# Mutating a nanobody against an archaeal Toprim domain protein

The target is a Toprim domain-containing protein from a Candidatus Bathyarchaeota archaeon.

Target sequence: MNLKRDREQAIAELSLLLREAEETVDTVLVEGARDVEALKSLGYRGQIEVISRHEAHTTLAEKVAERGGTVLILSDFDREGKRINREMLLLLESMGVRVEADMRRRIGRLMATLGTRAVEDLDNIAGI

Starting nanobody, numbered sequentially along the chain: EVQLVESGGGLVQAGGSLRLSCVASGISIYDDELAWYRQPPGNERDWVATIILDQTIYADSVKGRFTVSRDNAKNTLYLQMNSLEPEDTATYYCWDDDEEIWGQGTLVTVSS

Predicted starting complex, target first:
């Protein structure tokens, strides 16, 4: 009965968090092109970089560090995505980049309410 | 065999302090994302604090009063709770986000 309302609230909160990220985060890191499309479908207009499997994570971190600012890591919330988050967090912080860990935690909680661990699923769940 | 065990709970007067411990066995918590939650009597489990690598994050209700830390050599997560208030009364649980396991909880009662 309240499940539909809880999902609608979670989608609304997610949209608000993405708008907050546009103002507070300079770069969002995702695992792949489907994740980019999902975030854009939800209205995110900020800078998105893909953590390419064909590029060393240190090379990506250096590129992001040259841009500077604050980074949000939105790798998936499964075991591999959590490993990627820790690896990128360590690299970026070692280069003096601020990483927004609290926003990732808040998004993960909303994604759990929506029943997914995969960022690419978010556009489908939101009805887009 | 794999478990997290909280300890250090008890009865304390408002304004007092407690230090909770969460000892892991059967697994290593090295570099895991770890958290403290609490469940007030008759309520749902609320997030309290998270530690991941060198970052710590706190719920607004505990900022400035609680400090989360870990000792990887002892395989232990800590929660230092200062300036305790009656609304901090709850069963406190540790959570290992990577392994997705809960501890059994330790009761903290703060009397006025």
């Amino acid at each position: 009965m309240n499940l539909k309302r809880d999902r609608e609230q979670a989608i609304a909160e997610l949209s608000l968090l993405l708008r907050e990220a546009e103002e507070t985060v300079d770069t969002v890191l995702v695992e792949g092109a489907r994740d980019v499309e999902a975030l854009k479908s939800l209205g995110y207009r900020g800078q998105i970089e893909v953590i390419s499997r064909h590029e060393a994570h240190t090379t990506l971190a250096e590129k992001v560090a040259e841009r500077g600012g604050t980074v949000l890591i939105l790798s998936d919330f499964d075991r591999e995505g959590k490993r990627i988050n820790r690896e990128m967090l360590l690299l970026l912080e070692s280069m003096g980049v601020r990483v927004e860990a609290d926003m990732r935690r808040r998004i993960g909680r909303l994604m759990a309410t929506l029943g997914t661990r995969a960022v690419e699923d978010l556009d489908n769940i939101a009805g887009i | 065999e794999v478990q997290l065990v909280e300890s250090g709970g008890g009865l304390v007067q408002a304004g007092g302090s407690l230090r909770l411990s969460c000892v892991a066995s059967g697994i290593s918590i090295y570099d895991d994302e770890l958290a403290w939650y609490r469940q007030p009597p008759g309520n749902e489990r609320d997030w309290v604090a998270t530690i991941i690598l060198d970052q710590t994050i706190y719920a607004d209700s505990v900022k400035g009063r609680f400090t989360v830390s870990r000792d990887n050599a002892k395989n232990t997560l800590y929660l230092q709770m200062n300036s305790l208030e009656p609304e901090d009364t709850a069963t406190y649980y540790c959570w290992d986000d990577d392994e997705e396991i809960w501890g059994q909880g330790t009761l903290v009662t703060v009397s006025s």

All structures and effects described here are a model's predictions, plausible but untested by experiment.

## Round 1: L53I

L53I is predicted to boost binding and is carried forward. The binder's Leu53, in CDR2, rests against Leu89 and Leu90 on a target helix, and isoleucine keeps the same partners. Its branched shape may suit this hydrophobic patch better, though the contacts alone do not explain the gain.

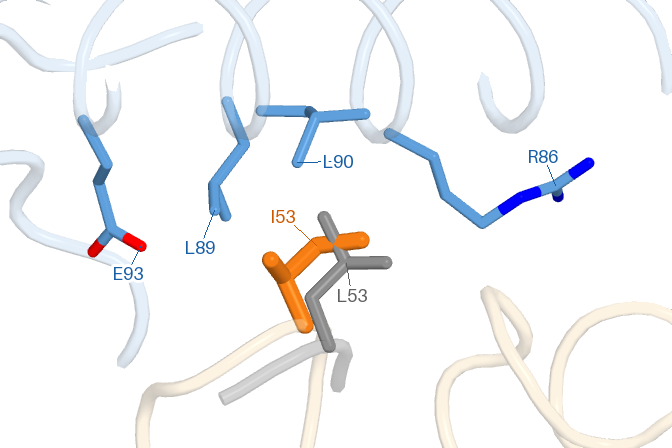
L53I near the target's Arg86, Leu89, Leu90 and Glu93, with the old side chain in gray, the new one in orange and target residues in blue. In every panel, a dashed line is a polar contact in that particular model; the text follows the consensus of the predictions, so the two can differ.

## Round 2: E100G

E100G scores far below the best design so far. In CDR3, the binder's Glu100 forms salt bridges with the target's Lys82, on a helix, and Arg117, in a loop. Glycine has no side chain to reach them, and the model can no longer place the nanobody reliably, probably in part because that attraction is gone.

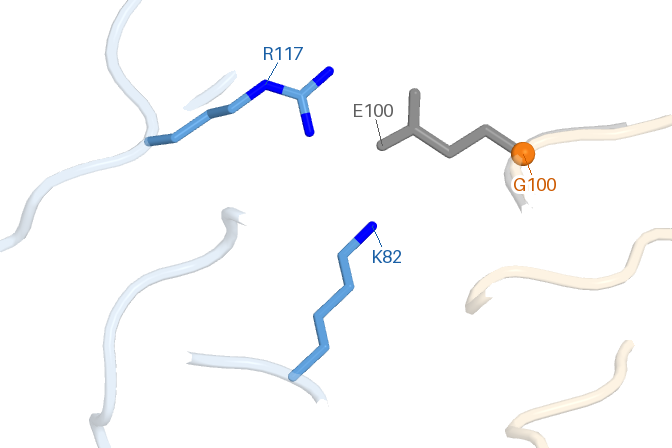
E100G overlaid on the earlier pose, with the target's Lys82 and Arg117.

## Round 3: D31F

The D31F variant is expected to be a much weaker binder. Asp31, in the binder's CDR1, makes a backbone hydrogen bond to the target's Arg86, and with phenylalanine the binding mode becomes uncertain. A backbone bond need not depend on the side chain, so the cost may come from a shifted loop or from losing negative charge near the arginine.

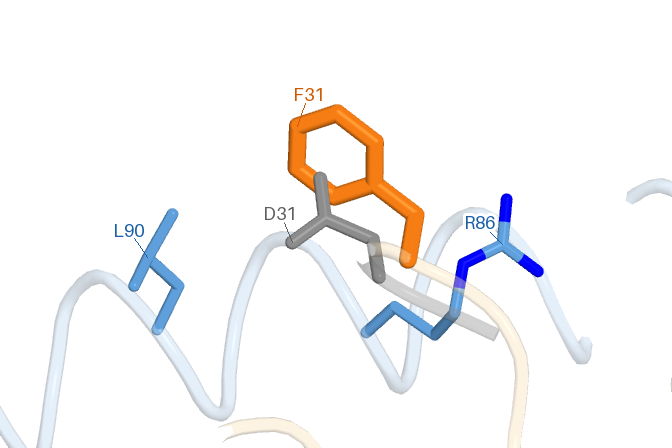
D31F superposed on the earlier pose, beside the target's Arg86 and Leu90.

## Round 4: I52L/I53V

I52L/I53V is predicted to be severely damaging. The binder's Ile52 lies against the target's Leu89, while Ile53 covers both Leu89 and Leu90. The replacements are still hydrophobic, yet no dependable complex emerges. The patch may demand a particular shape, but either mutation could be responsible.

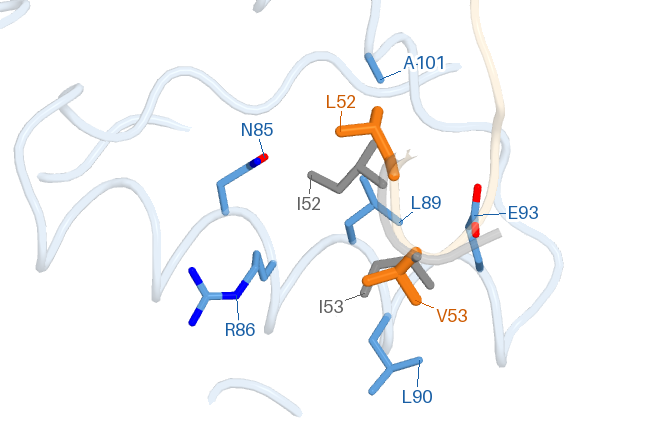
I52L/I53V laid onto the earlier pose, around the target's Arg86, Leu89 and Leu90.

## Round 5: D97E

D97E is predicted to diminish binding sharply. Asp97, in the binder's CDR3, holds the target's Lys82 through a salt bridge and a backbone hydrogen bond. Glutamate keeps the charge and adds only a methylene, but the docking becomes unreliable. This suggests that the exact reach of the carboxylate matters here.

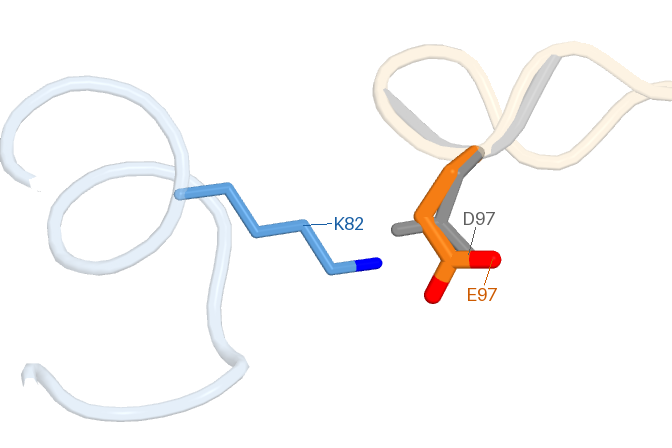
D97E overlaid on the earlier pose, next to the target's Lys82.

## Round 6: E100A

E100A scores well below the best design so far. Alanine cannot replace the salt bridges from the binder's Glu100 to the target's Lys82 and Arg117, and the model again finds no clear placement. Since alanine is less flexible than glycine, the missing acidic side chain is a likelier explanation for both results than a loosened loop.

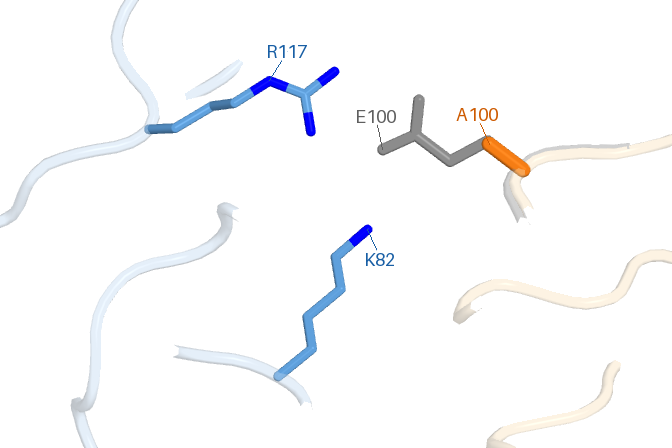
E100A set on the earlier pose, with the target's Lys82 and Arg117.

## Round 7: D98H

With D98H, the nanobody is expected to be a weaker binder. Its CDR3 residue Asp98 forms a salt bridge with the target's Arg86. Histidine instead leans on that arginine and hydrogen-bonds to it, adding a backbone hydrogen bond to the target's Arg79. Elsewhere, the binder's Asp32 gains a salt bridge to Arg86, and its Asp97 settles against Lys82. These additions apparently do not repay the loss of an acid at position 98.

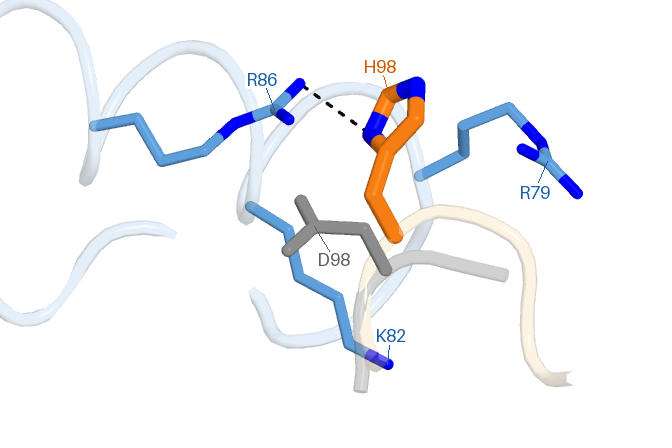
D98H among the target's Arg79, Lys82 and Arg86.

## Round 8: D97E/E100Y

D97E/E100Y is predicted to be highly damaging. It alters both binder acids that pair with the target's Lys82, including the one that reaches Arg117, and leaves the complex poorly defined. D97E does as much by itself, so we learn only that tyrosine at position 100 does not rescue it.

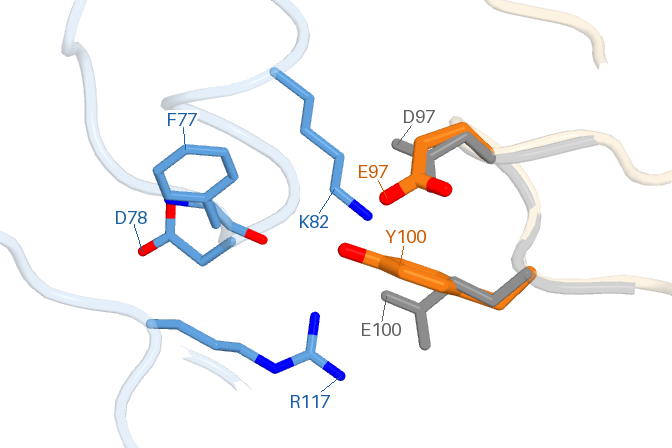
D97E/E100Y superposed on the earlier pose, near the target's Phe77, Asp78, Lys82 and Arg117.

## Round 9: D97Y

D97Y scores far below the best design so far. A large, neutral ring replaces the binder's short acid at the target's Lys82, and no trustworthy binding mode remains. Tyrosine cannot form the salt bridge and, like glutamate, may be too long for the site.

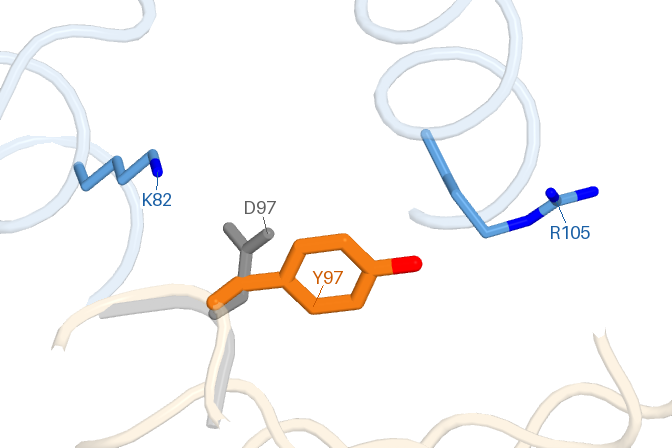
D97Y laid onto the earlier pose, with the target's Lys82 and Arg105.

## Round 10: D54R/D98E

D54R/D98E is predicted to boost binding greatly, and both mutations join L53I in the best design so far. In CDR2, the binder's Asp54 sits close to the target's Glu93, a like charge. Arginine removes that repulsion, although it only grazes Glu93 and Leu90. In CDR3, Glu98 keeps the salt bridge to the target's Arg86 and also lies against that side chain. Both changes make chemical sense, but their shares of the gain cannot be separated.

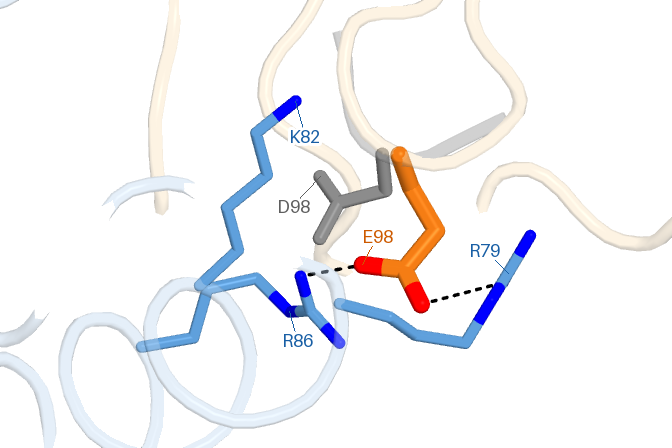
D98E with the target's Arg79, Lys82 and Arg86.

## Round 11: D97L

D97L is expected to give a far weaker binder. By now the binder's Asp97 nestles against the target's Lys82, in addition to its salt bridge and backbone hydrogen bond. Leucine branches like aspartate but has no charge, and the nanobody's position becomes uncertain. Taken with D97E, this suggests that both charge and short length are needed.

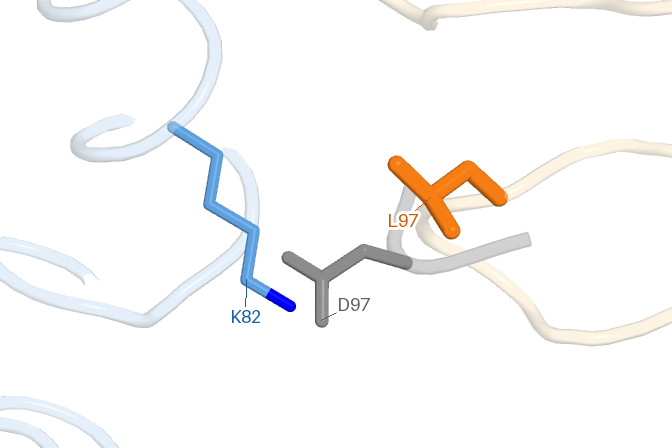
D97L overlaid on the earlier pose, beside the target's Lys82.

## Round 12: D32Y/I57L

D32Y/I57L is predicted to be tolerated, scoring about level with the best design so far, and is not kept. In the binder's CDR1, tyrosine turns Asp32's marginal contact with the target's Arg86 into a closer one. In CDR2, Leu57 sits on the target's Ala101 and Asp102 just as isoleucine does. Both mutations may be neutral, or their effects may cancel.

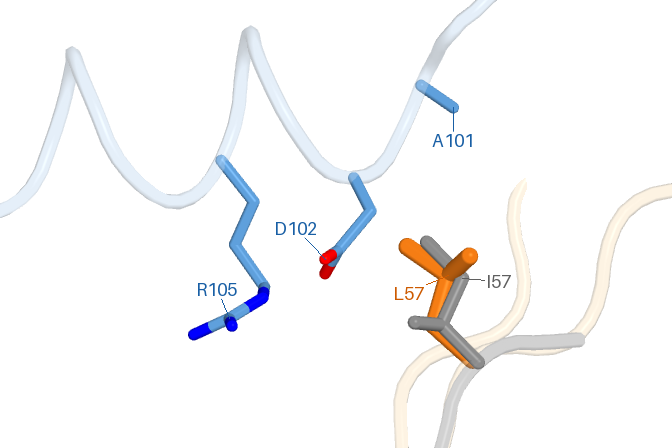
I57L against the target's Ala101, Asp102 and Arg105.

## Round 13: D32Q

D32Q is predicted to be advantageous and is carried forward. Like the aspartate before it, the binder's Gln32 only brushes the target's Arg86. The difference appears in CDR3, where Glu98 now lies against the target's Arg79 and Arg83 and gains a salt bridge to Arg83. The benefit therefore seems indirect, perhaps because a neutral amide nearby lets Glu98 settle among the arginines.

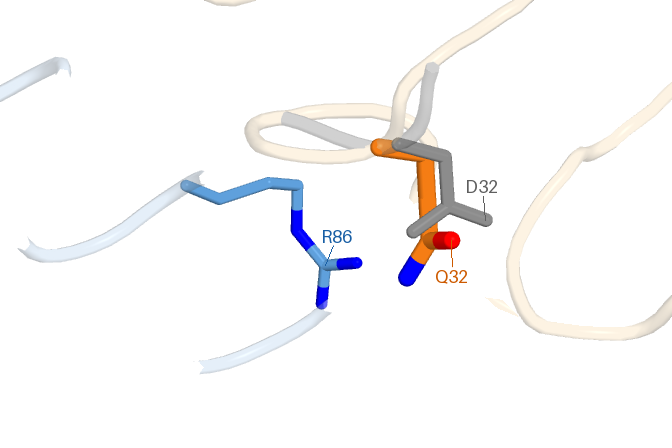
D32Q near the target's Arg86.

## Round 14: I52T/Q55L

I52T/Q55L is predicted to diminish binding drastically. The binder's Ile52 fits against the target's Arg86 and Leu89, while its Gln55 hydrogen-bonds to Glu93 and to the backbone of Val99 in a target loop. Threonine offers less hydrophobic surface, and leucine's side chain cannot hydrogen-bond. Either loss could explain why the model no longer settles on a complex.

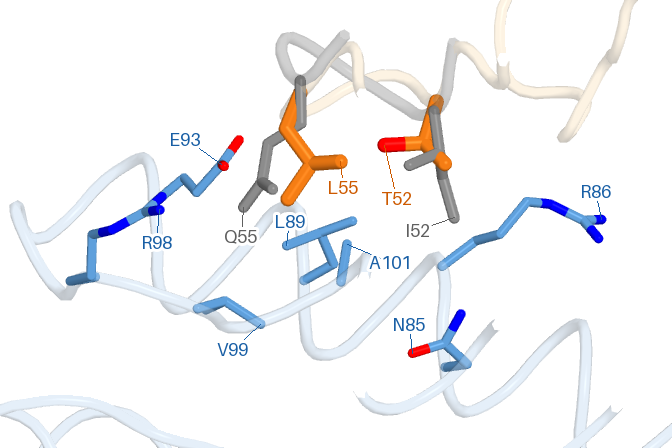
I52T/Q55L set on the earlier pose, around the target's Arg86, Leu89, Glu93 and Val99.

## Round 15: Q55R/T56K

Q55R/T56K scores below the best design so far. The binder's Arg55 trades glutamine's hydrogen bond to the target's Glu93 for a salt bridge, keeps the bond to the Val99 backbone and reaches Ala101. Neither threonine nor lysine at binder position 56 makes lasting contact. However, the binder's Ile53 loses its hold on the target's Leu89. The longer arginine may disturb that hydrophobic fit, though a cost from Lys56 cannot be excluded.

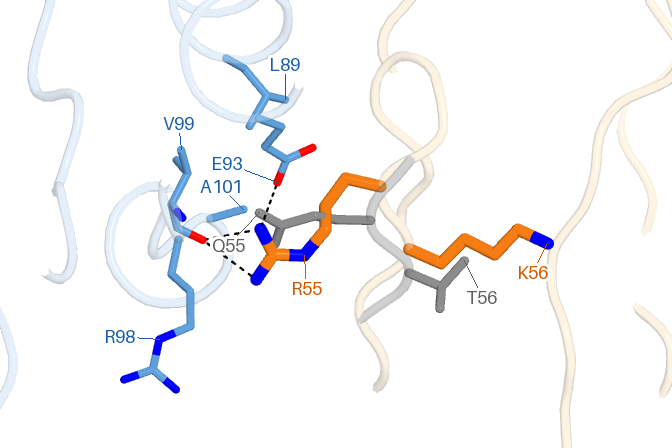
Q55R/T56K near the target's Leu89, Glu93, Val99 and Ala101.

## Round 16: I53V/D97V

The I53V/D97V variant is expected to be a much weaker binder. It trims the binder's side chain over the target's Leu89 and Leu90 and removes the acid that holds Lys82, leaving no credible docking. The other replacements of Asp97 suggest that D97V could account for this alone, so the effect of Val53 remains open.

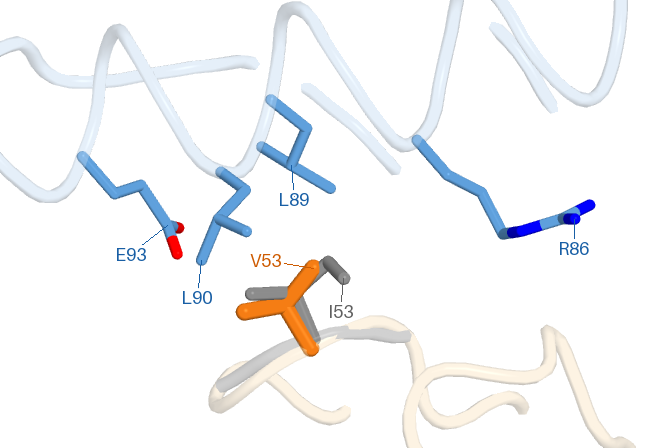
I53V superposed on the earlier pose, with the target's Arg86, Leu89, Leu90 and Glu93.

## Round 17: D31W/E100R

D31W/E100R is predicted to be damaging. The binder's Trp31 only skims the target's Arg86, without the backbone hydrogen bond that Asp31 makes. Its Arg100 gives up the salt bridges to the target's Lys82 and Arg117 and puts a like charge beside Lys82. Both changes look unfavorable, yet the drop is smaller than for earlier mutations at these positions. The intervening improvements may cushion it, but the contacts do not establish why.

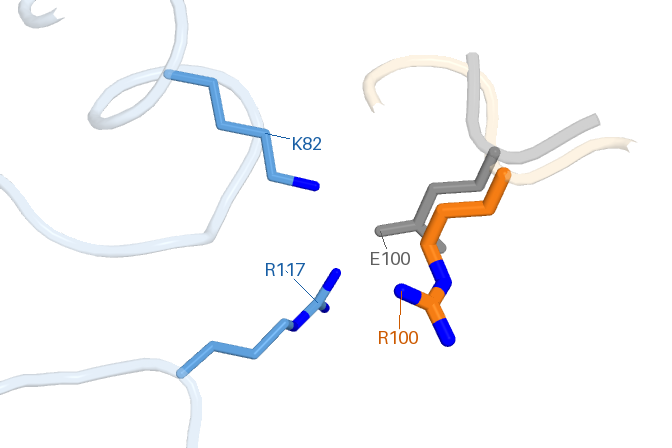
E100R beside the target's Lys82 and Arg117.

## Round 18: Q32D/Q55R

Q32D/Q55R scores far below the best design so far. The binder's Arg55 again engages the target's Glu93, Val99 backbone and Ala101, and Ile53 again leaves Leu89, this time gaining contact with Arg86. The restored Asp32 has no lasting target contact, and the binder's Glu98 no longer lies against the target's Arg79 and Arg83. The steeper fall than in round 15 is consistent with undoing the benefit of Gln32 while also disturbing CDR2.

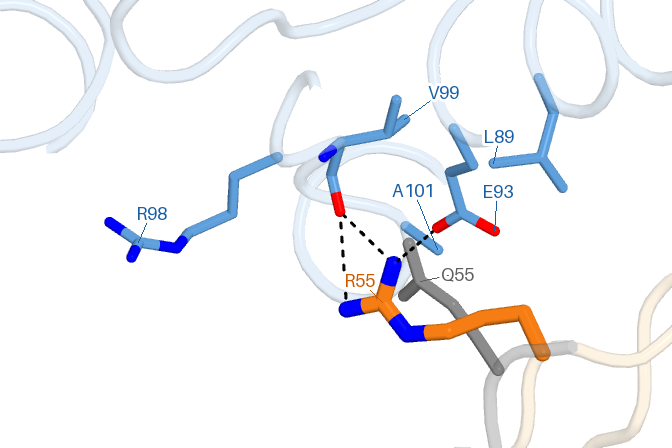
Q55R with the target's Leu89, Glu93, Val99 and Ala101.

## The final design

The best design overall carries D32Q/L53I/D54R/D98E. It is expected to be a far stronger binder than the starting nanobody, and its interface is modelled with confidence.

Final sequence: EVQLVESGGGLVQAGGSLRLSCVASGISIYDQELAWYRQPPGNERDWVATIIIRQTIYADSVKGRFTVSRDNAKNTLYLQMNSLEPEDTATYYCWDDEEEIWGQGTLVTVSS

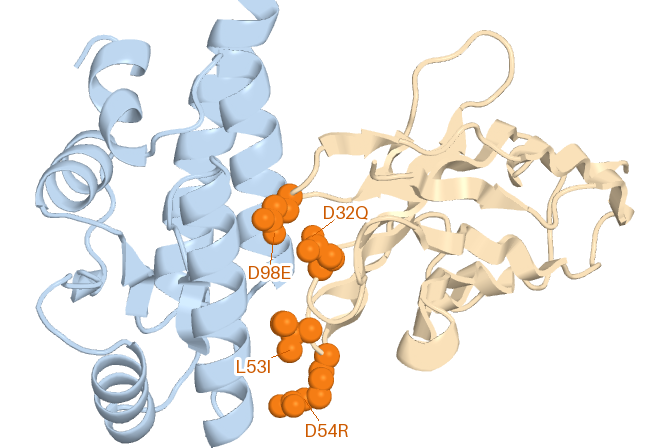
The whole final complex, with the target in pale blue, the binder in pale orange and side chains that differ from the start as orange spheres.

## What this target wants from a binder

The predictions favor an acidic CDR3 facing the target's basic residues. The binder's Asp97 pairs with Lys82, Glu98 with Arg79, Arg83 and Arg86, Glu99 with Arg79, and Glu100 with Lys82 and Arg117. Position 97 appears strictest, disfavoring even glutamate, whereas position 98 accommodates the longer acid. In CDR1, the favored residues are Asp31, with its backbone bond to the target's Arg86, and a neutral Gln32.

In CDR2, the predictions favor isoleucines at 52 and 53 over the target's Leu89 and Leu90, and glutamine at 55 for its Glu93 and Val99 backbone. Arg54 avoids a like charge near Glu93, although it is tested only together with D98E. Isoleucine, or possibly leucine, at 57 covers the target's Ala101 and Asp102, while the binder's unmutated framework Trp47 rests on Arg105.

The modelled results argue against removing the CDR3 acids, placing an aromatic residue at 31, or gaining a salt bridge at 55 at the expense of the hydrophobic fit beside it.